Side-chain changes in a nanobody against a Bacteroidota response regulator

The nanobody covered a surface of the target, a response regulator from Bacteroidota, formed by a helix rich in acidic residues near the N-terminus and by a loop and helix near the C-terminus. All structures were predicted, and each effect came from comparing modelled interfaces, not from measurement.

Target sequence: MKQILVVDDEKLVREGIQEALADEGYAVYTASNGNEAIKALQVFVPDVIITDIIMPEADGIEVLLHAKKLQPKPRIIAISGGGRISANDHLATARKLGADVILTKPFSIETLLEAIEKQ

Starting nanobody: QVQLVESGGGLVQAGGSLRLSCAASERTSRFNAMGWFRQAPGKEREFVAAIGIISGSTDYADSVKGRFTISRDNNKNTISLQMNSLKPEDTAVYYCAALSFFGSGRPLENYDHWGQGTQVTVSS

Folding the sequences together gives this model.
């Protein structure tokens, strides 16, 4: 059973993804900010991290940088709200820093499942 | 196509209460979120409240927090907005909206289904 950590400061997005992926048979854990996510990563290594990179404290890039050091390295899916120039800059930074997939909100469950499983 | 129909609007005195309802033509379990937006004359449509359809998680605009309560009745494909302690500045057309995708519930551009709206008028 793949273990997935979902990091997003918006409760509706975080819990919506958690519920949908749990229905697909994944073990899903959540964090509402980067500090919570990094603490979780100290006690387990997920197979996949789904993290919003635009959060109030700019925590998503820090989560990505921490995740890259994990062994084995999890698949990293970076997401954002999209539409603003600053959002595009953060996504480009996430890709340069090694995010495996970039998704712009809003996105479908089908797009998310493809991002999780397609290598 | 899913159709959303609002009801429950009307005229109420300041300090009073109203309950809005929104009925969806299909099962609401196909949506990630549903919510309420409002538009006063001459102003932009603004976020009021949203509810996660499966999780039940809620989010509220600061201007209505503590006064408004959004809820869902899964058996009836409806969401409701209980509006208490109404103020004249709450006067607006209230729109029900639904979001089929994962995304923020606050930007109106993320919602892919909209109702026709119901008028709420709060007299002083």
């Amino acid at each position: 059973m793949k273990q997935i950590l979902v990091v997003d400061d918006e409760k509706l997005v975080r819990e919506g993804i958690q519920e949908a992926l749990a229905d697909e048979g994944y073990a899903v854990y959540t964090a509402s900010n980067g500090n919570e996510a990094i603490k979780a990563l100290q006690v387990f290594v997920p197979d996949v991290i789904i993290t919003d990179i635009i959060m109030p404290e700019a925590d998503g890039i820090e989560v990505l940088l921490h995740a890259k050091k994990l062994q084995p390295k999890p698949r990293i899916i970076a997401i954002s709200g999209g539409g603003r120039i600053s959002a595009n800059d953060h996504l480009a930074t996430a890709r340069k820093l090694g995010a495996d997939v970039i998704l712009t909100k809003p996105f479908s469950i089908e797009t998310l499942l493809e991002a999780i499983e397609k290598q | 196509q899913v159709q959303l129909v609002e009801s429950g609007g009307g005229l109420v005195q300041a300090g009073g209460s109203l309950r809005l309802s929104c009925a969806a033509s299909e099962r609401t379990s196909r949506f990630n979120a549903m919510g309420w937006f409002r538009q006063a004359p001459g102003k932009e449509r603004e976020f009021v409240a949203a509810i996660g359809i499966i999780s039940g998680s809620t989010d509220y605009a600061d201007s209505v927090k503590g006064r408004f309560t959004i809820s869902r009745d899964n058996n009836k494909n409806t969401i409701s907005l209980q509006m208490n302690s109404l103020k004249p500045e709450d006067t607006a057309v209230y729109y029900c909206a639904a979001l089929s995708f994962f995304g923020s519930g606050r930007p109106l551009e993320n919602y892919d289904h909209w109702g026709q709206g119901t008028q709420v008028t709060v007299s002083s």

Residues were numbered sequentially along each chain, not by an antibody scheme. The binder's CDR2 lay against target K11, E15 and E19, while its CDR3 reached target E10, G16, I17, A20, the stretch from P106 to I109, and L112. Each variant was built on, and compared with, the best design up to that point, called the baseline.

The change F102→H replaced a CDR3 ring that rested against target G16, I17, A20, F107, S108, I109 and L112, at a position whose backbone hydrogen-bonded to that of F107. The variant underperformed by a wide margin in silico. It could not be placed reliably on the target, possibly because a polar ring suits this largely nonpolar pocket poorly.

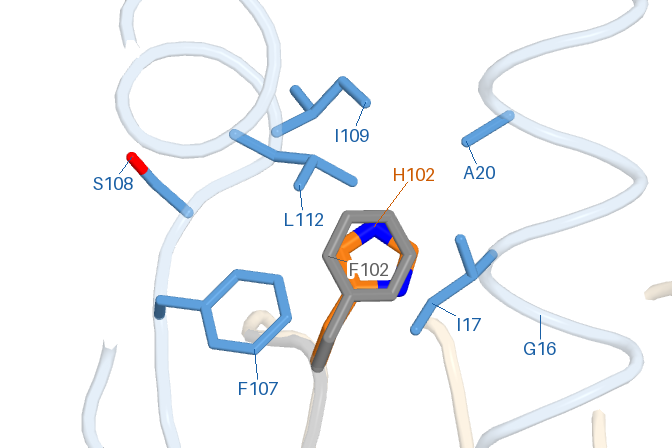
F102→H near target G16, I17, A20, F107, S108, I109 and L112, with the old side chain gray, the new one orange and target residues blue. In every panel, a dashed line is a polar contact in that particular model; the text goes by what most predictions agree on, which may be fewer bonds.

In CDR2, I51→V shortened a side chain that only grazed target L12. Computed binding was essentially unchanged, and the baseline stood. Valine made the same marginal contact, so the missing carbon probably did little at the interface.

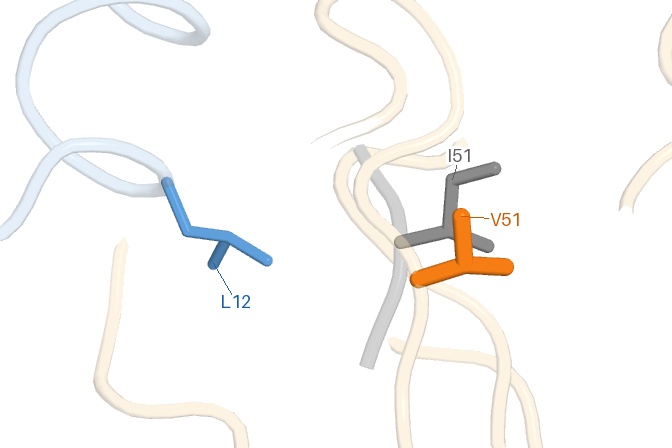
I51→V near target L12.

One variant combined F101→E and G105→A in CDR3. Binder F101 had lain against target P106, F107 and S108, and binder G105 had brushed target E10 and L12. Computed binding went up sharply, and both changes entered the baseline. E101 kept the neighbors of the ring it replaced, and A105 brushed only L12. These contacts did not explain the gain, and neither change could be credited alone.

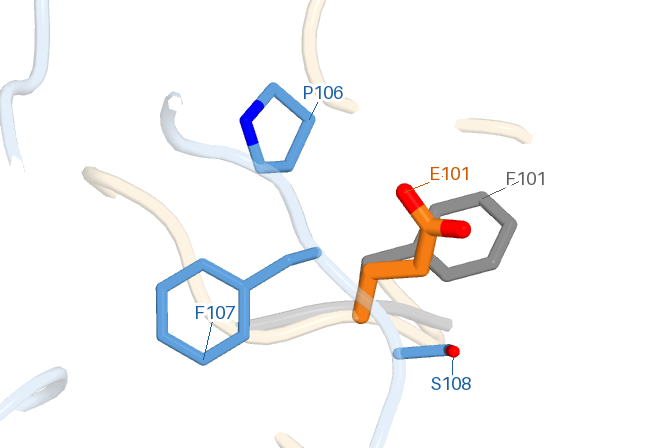
F101→E near target P106, F107 and S108.

S55→N altered a CDR2 serine that sat against target E15, hydrogen-bonded to it, and bonded through its backbone to target E19. This variant underperformed the baseline in silico. Asparagine lost those bonds and made only faint contact with E15 and G16. The short hydroxyl side chain probably fitted a spacing that the longer amide could not.

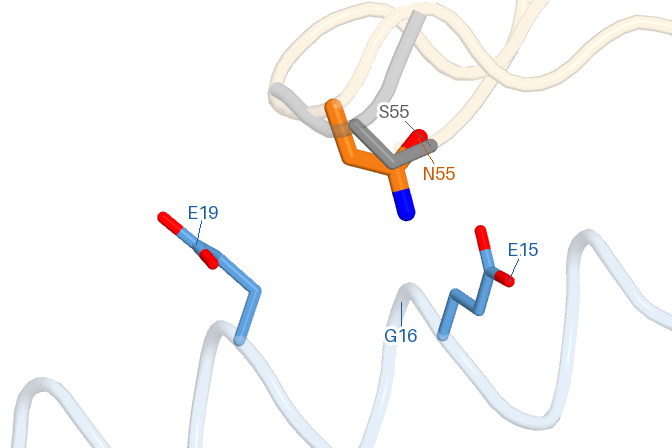
S55→N near target E15, G16 and E19.

S55→N was then paired with E101→T, altering both the serine bonded to target E15 and E19 and the glutamate lying along target P106, F107 and S108. Computed binding went down steeply. N55 again lost the serine's bonds, and T101 no longer reached S108. The loss exceeded that of S55→N alone, suggesting that the shorter, uncharged threonine added a cost.

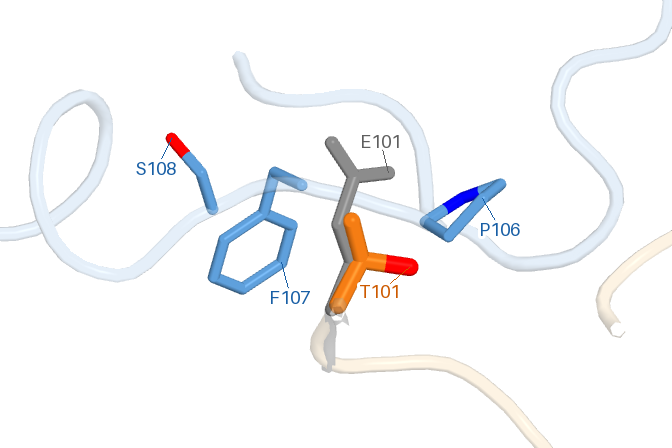
E101→T near target P106, F107 and S108.

Another variant carried S57→Y in CDR2 and G103→V in CDR3. S57 had contacted target K11 and L12 and hydrogen-bonded to E15, while G103 had skimmed target V13, K105 and P106. The pair heavily underperformed in silico and gave no dependable binding arrangement. Both changes added bulk close to the target, so crowding was plausible, but their effects could not be separated.

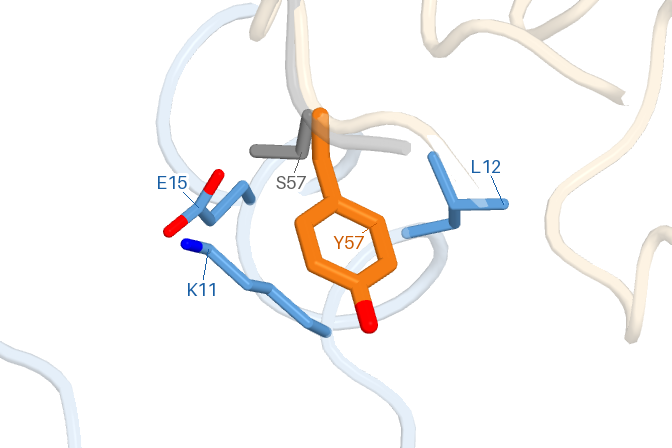
S57→Y near target K11, L12 and E15.

At N110, a CDR3 residue resting on target P106, the change was N110→I. Computed binding went down. Although more hydrophobic, isoleucine made only slight contact with the proline, perhaps because its branched shape fitted less well.

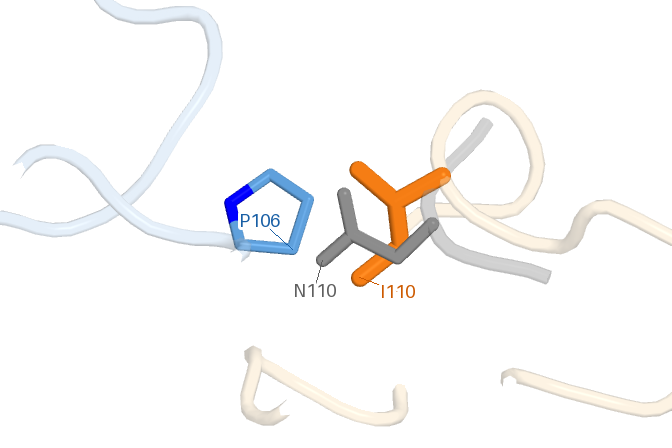
N110→I near target P106.

G103→W put the largest side chain where glycine had lightly touched target V13, K105 and P106. The result was a large drop in computed binding. Tryptophan pressed against K105 and P106, and binder S55 and S57 gained contact with target E19 and E15, respectively. However, binder S57 lost target K11, E101 lost S108, and F102 lost A20. The added bulk appeared to shift the binder and loosen its existing fit.

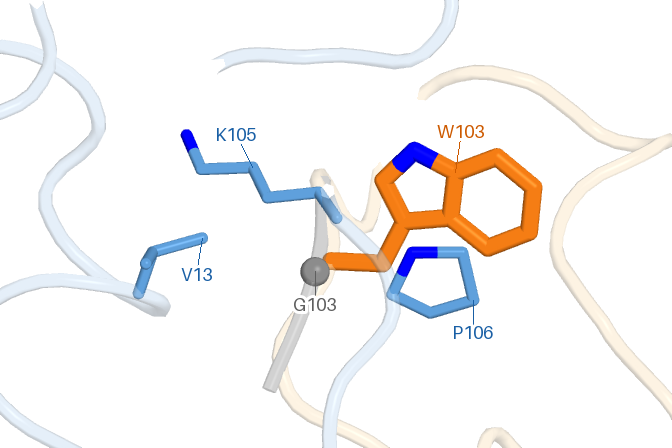
G103→W near target V13, K105 and P106.

F102→W enlarged the ring seated among target G16, I17, A20, F107, S108 and I109, beside the backbone bond to F107. In silico, the variant underperformed severely. As with histidine, no reliable placement emerged. The pocket may have been too small for the double ring, or inhospitable to the polar ring nitrogen found in both substitutes.

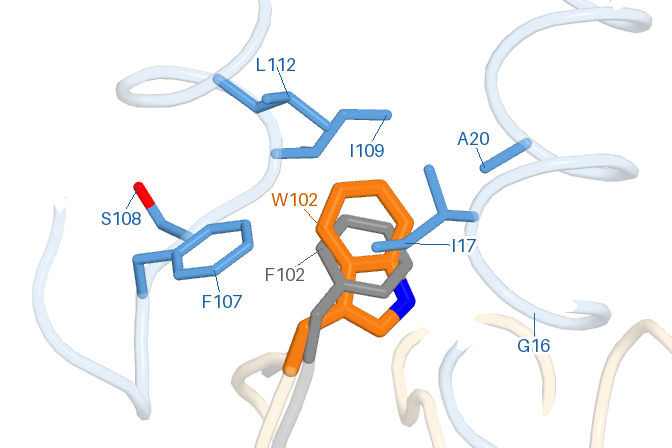
F102→W near target G16, I17, A20, F107, S108, I109 and L112.

S57→T added a methyl group to the serine that contacted target K11 and L12 and hydrogen-bonded to E15. Computed binding held about level, and serine was retained. Threonine preserved all these interactions, consistent with a site that accepts a small side chain bearing a hydroxyl.

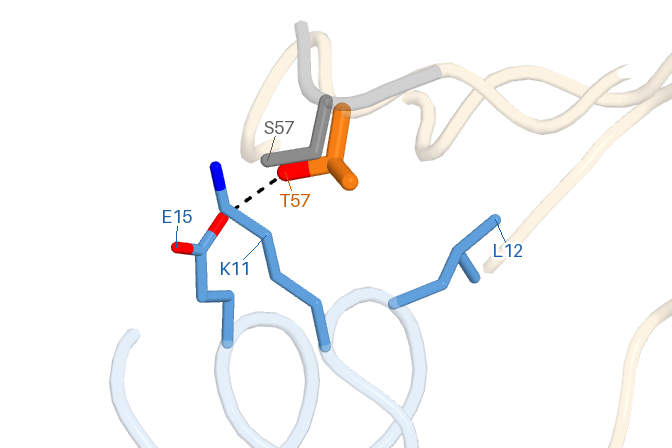
S57→T near target K11, L12 and E15.

G52→M in CDR2 was combined with N110→I. The glycine had grazed target L12, and the asparagine had rested on target P106. Computed binding fell a long way, and the complex could not be modelled with confidence. Because N110→I alone had been less damaging, methionine probably contributed, perhaps by crowding the space near L12 or distorting the loop.

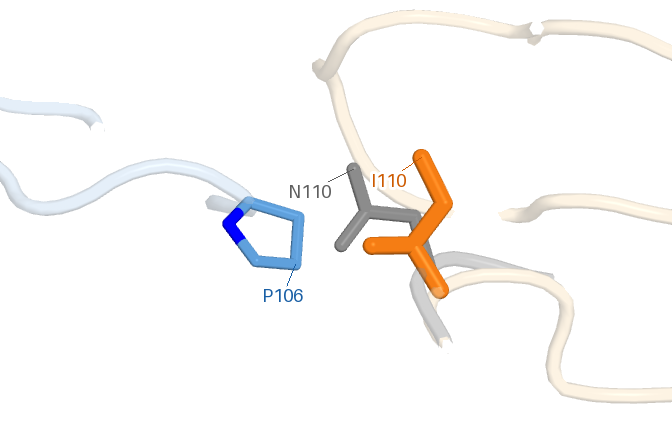
N110→I near target P106.

I53→R changed a CDR2 residue that had no consistent contact with the target. The variant outperformed the baseline in silico and replaced it. Arginine formed a salt bridge with target D23, while the backbone of binder I54 and the side chain of binder S55 gained hydrogen bonds to target E19. The long, positive side chain probably complemented the acidic helix and steadied the neighboring loop residues against it.

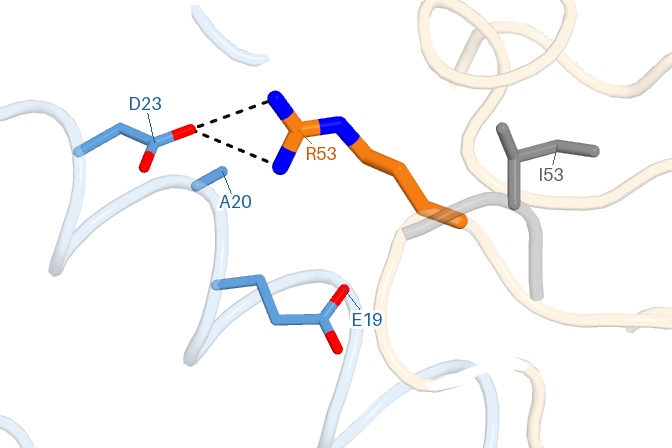
I53→R near target E19, A20 and D23.

S57→R placed the same side chain where serine had touched target K11 and hydrogen-bonded to E15. Computed binding went down markedly. R57 contacted both residues and formed a salt bridge with E15, but it also brought its positive charge close to that of K11. Repulsion, bulk or both likely outweighed the new ion pair.

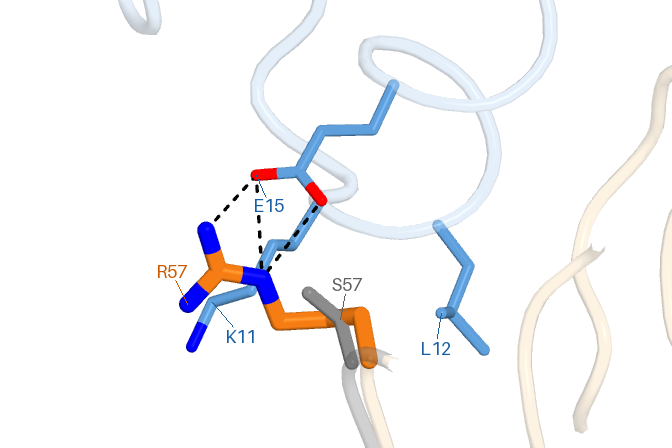
S57→R near target K11, L12 and E15.

I51→V was revisited on the baseline containing R53, where the isoleucine still made only glancing contact with target L12. The variant performed about as well in silico and was not adopted. Valine kept that light contact. Binder R53 gained a salt bridge with target E19, whereas the backbones of I54 and S55 lost their bonds to E19, and S55 lost its bond to E15. These shifts may have offset one another.

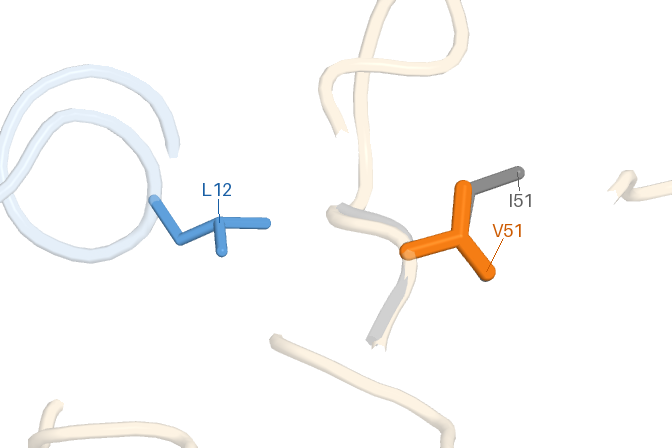
I51→V near target L12.

F102→M exchanged a ring for a flexible chain in the pocket lined by target G16, I17, A20, F107, S108, I109 and L112. There was no appreciable difference in computed binding, so the baseline remained. Methionine kept the backbone bond to F107 and the pocket contacts other than A20, while binder S55 lost its side-chain bond to target E19. A nonpolar residue apparently could serve here without being aromatic.

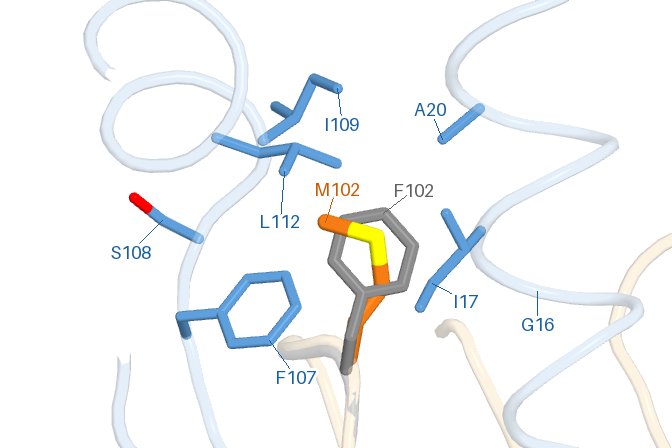
F102→M near target G16, I17, A20, F107, S108, I109 and L112.

F102→L put a branched aliphatic side chain in place of the phenylalanine that occupied this pocket and bonded through its backbone to target F107. Computed binding went up, and the variant became the baseline. Leucine kept the backbone bond and the contacts with target G16, I17, A20, F107 and I109, but not those with S108 or L112. Since contacts were lost rather than gained, they did not account for the improvement, although a compact nonpolar side chain may have seated more easily.

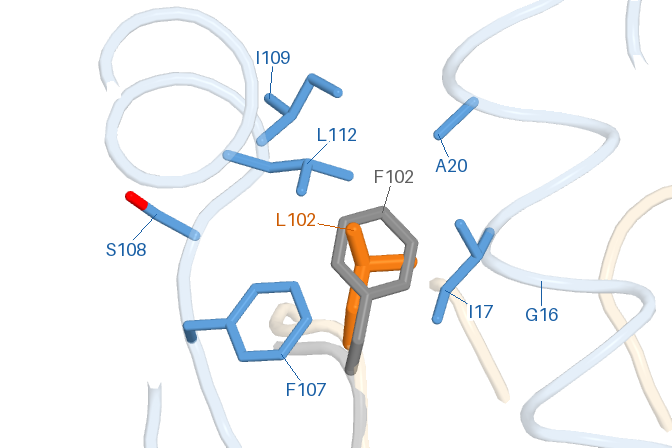
F102→L near target G16, I17, A20, F107, S108, I109 and L112.

The best design overall carried I53→R, F101→E, F102→L and G105→A. It far outperformed the starting nanobody in silico, and its interface was predicted with confidence.

Final nanobody: QVQLVESGGGLVQAGGSLRLSCAASERTSRFNAMGWFRQAPGKEREFVAAIGRISGSTDYADSVKGRFTISRDNNKNTISLQMNSLKPEDTAVYYCAALSELGSARPLENYDHWGQGTQVTVSS

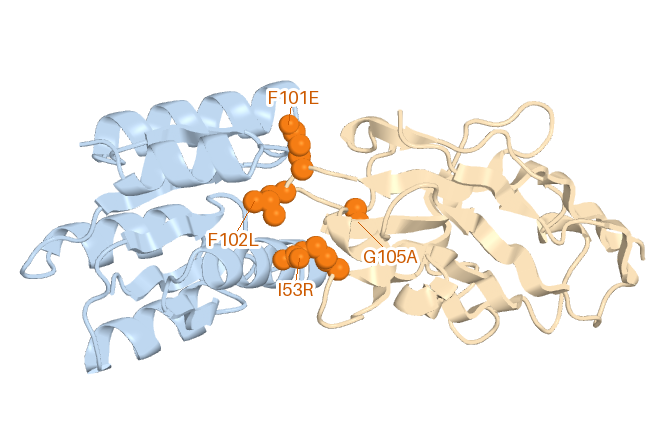
The whole final complex, with the target pale blue, the binder pale orange and the side chains that differ from the start as orange spheres.

Against this target, the predictions favored a medium-sized nonpolar side chain at binder position 102, seated between the target's acidic helix and its F107 and I109, with a backbone bond to F107. Leucine did best, phenylalanine and methionine were tolerated, and histidine and tryptophan were strongly disfavored. Beside it, the preferred design had E101, introduced together with A105, and kept N110 against target P106. Binder S104 hydrogen-bonded to target E10 but was never varied.

Along the acidic helix, the predictions favored arginine at binder position 53 to pair with target D23, serine at 55 to bond with E15 and E19, and serine or threonine at 57 to bond with E15. Binder I54, also never varied, lay against E19 and bonded to it through its backbone, while position 51 accepted isoleucine or valine. The predictions argued against arginine beside target K11, asparagine at binder position 55, isoleucine at 110, and bulk in place of binder G103 and probably G52.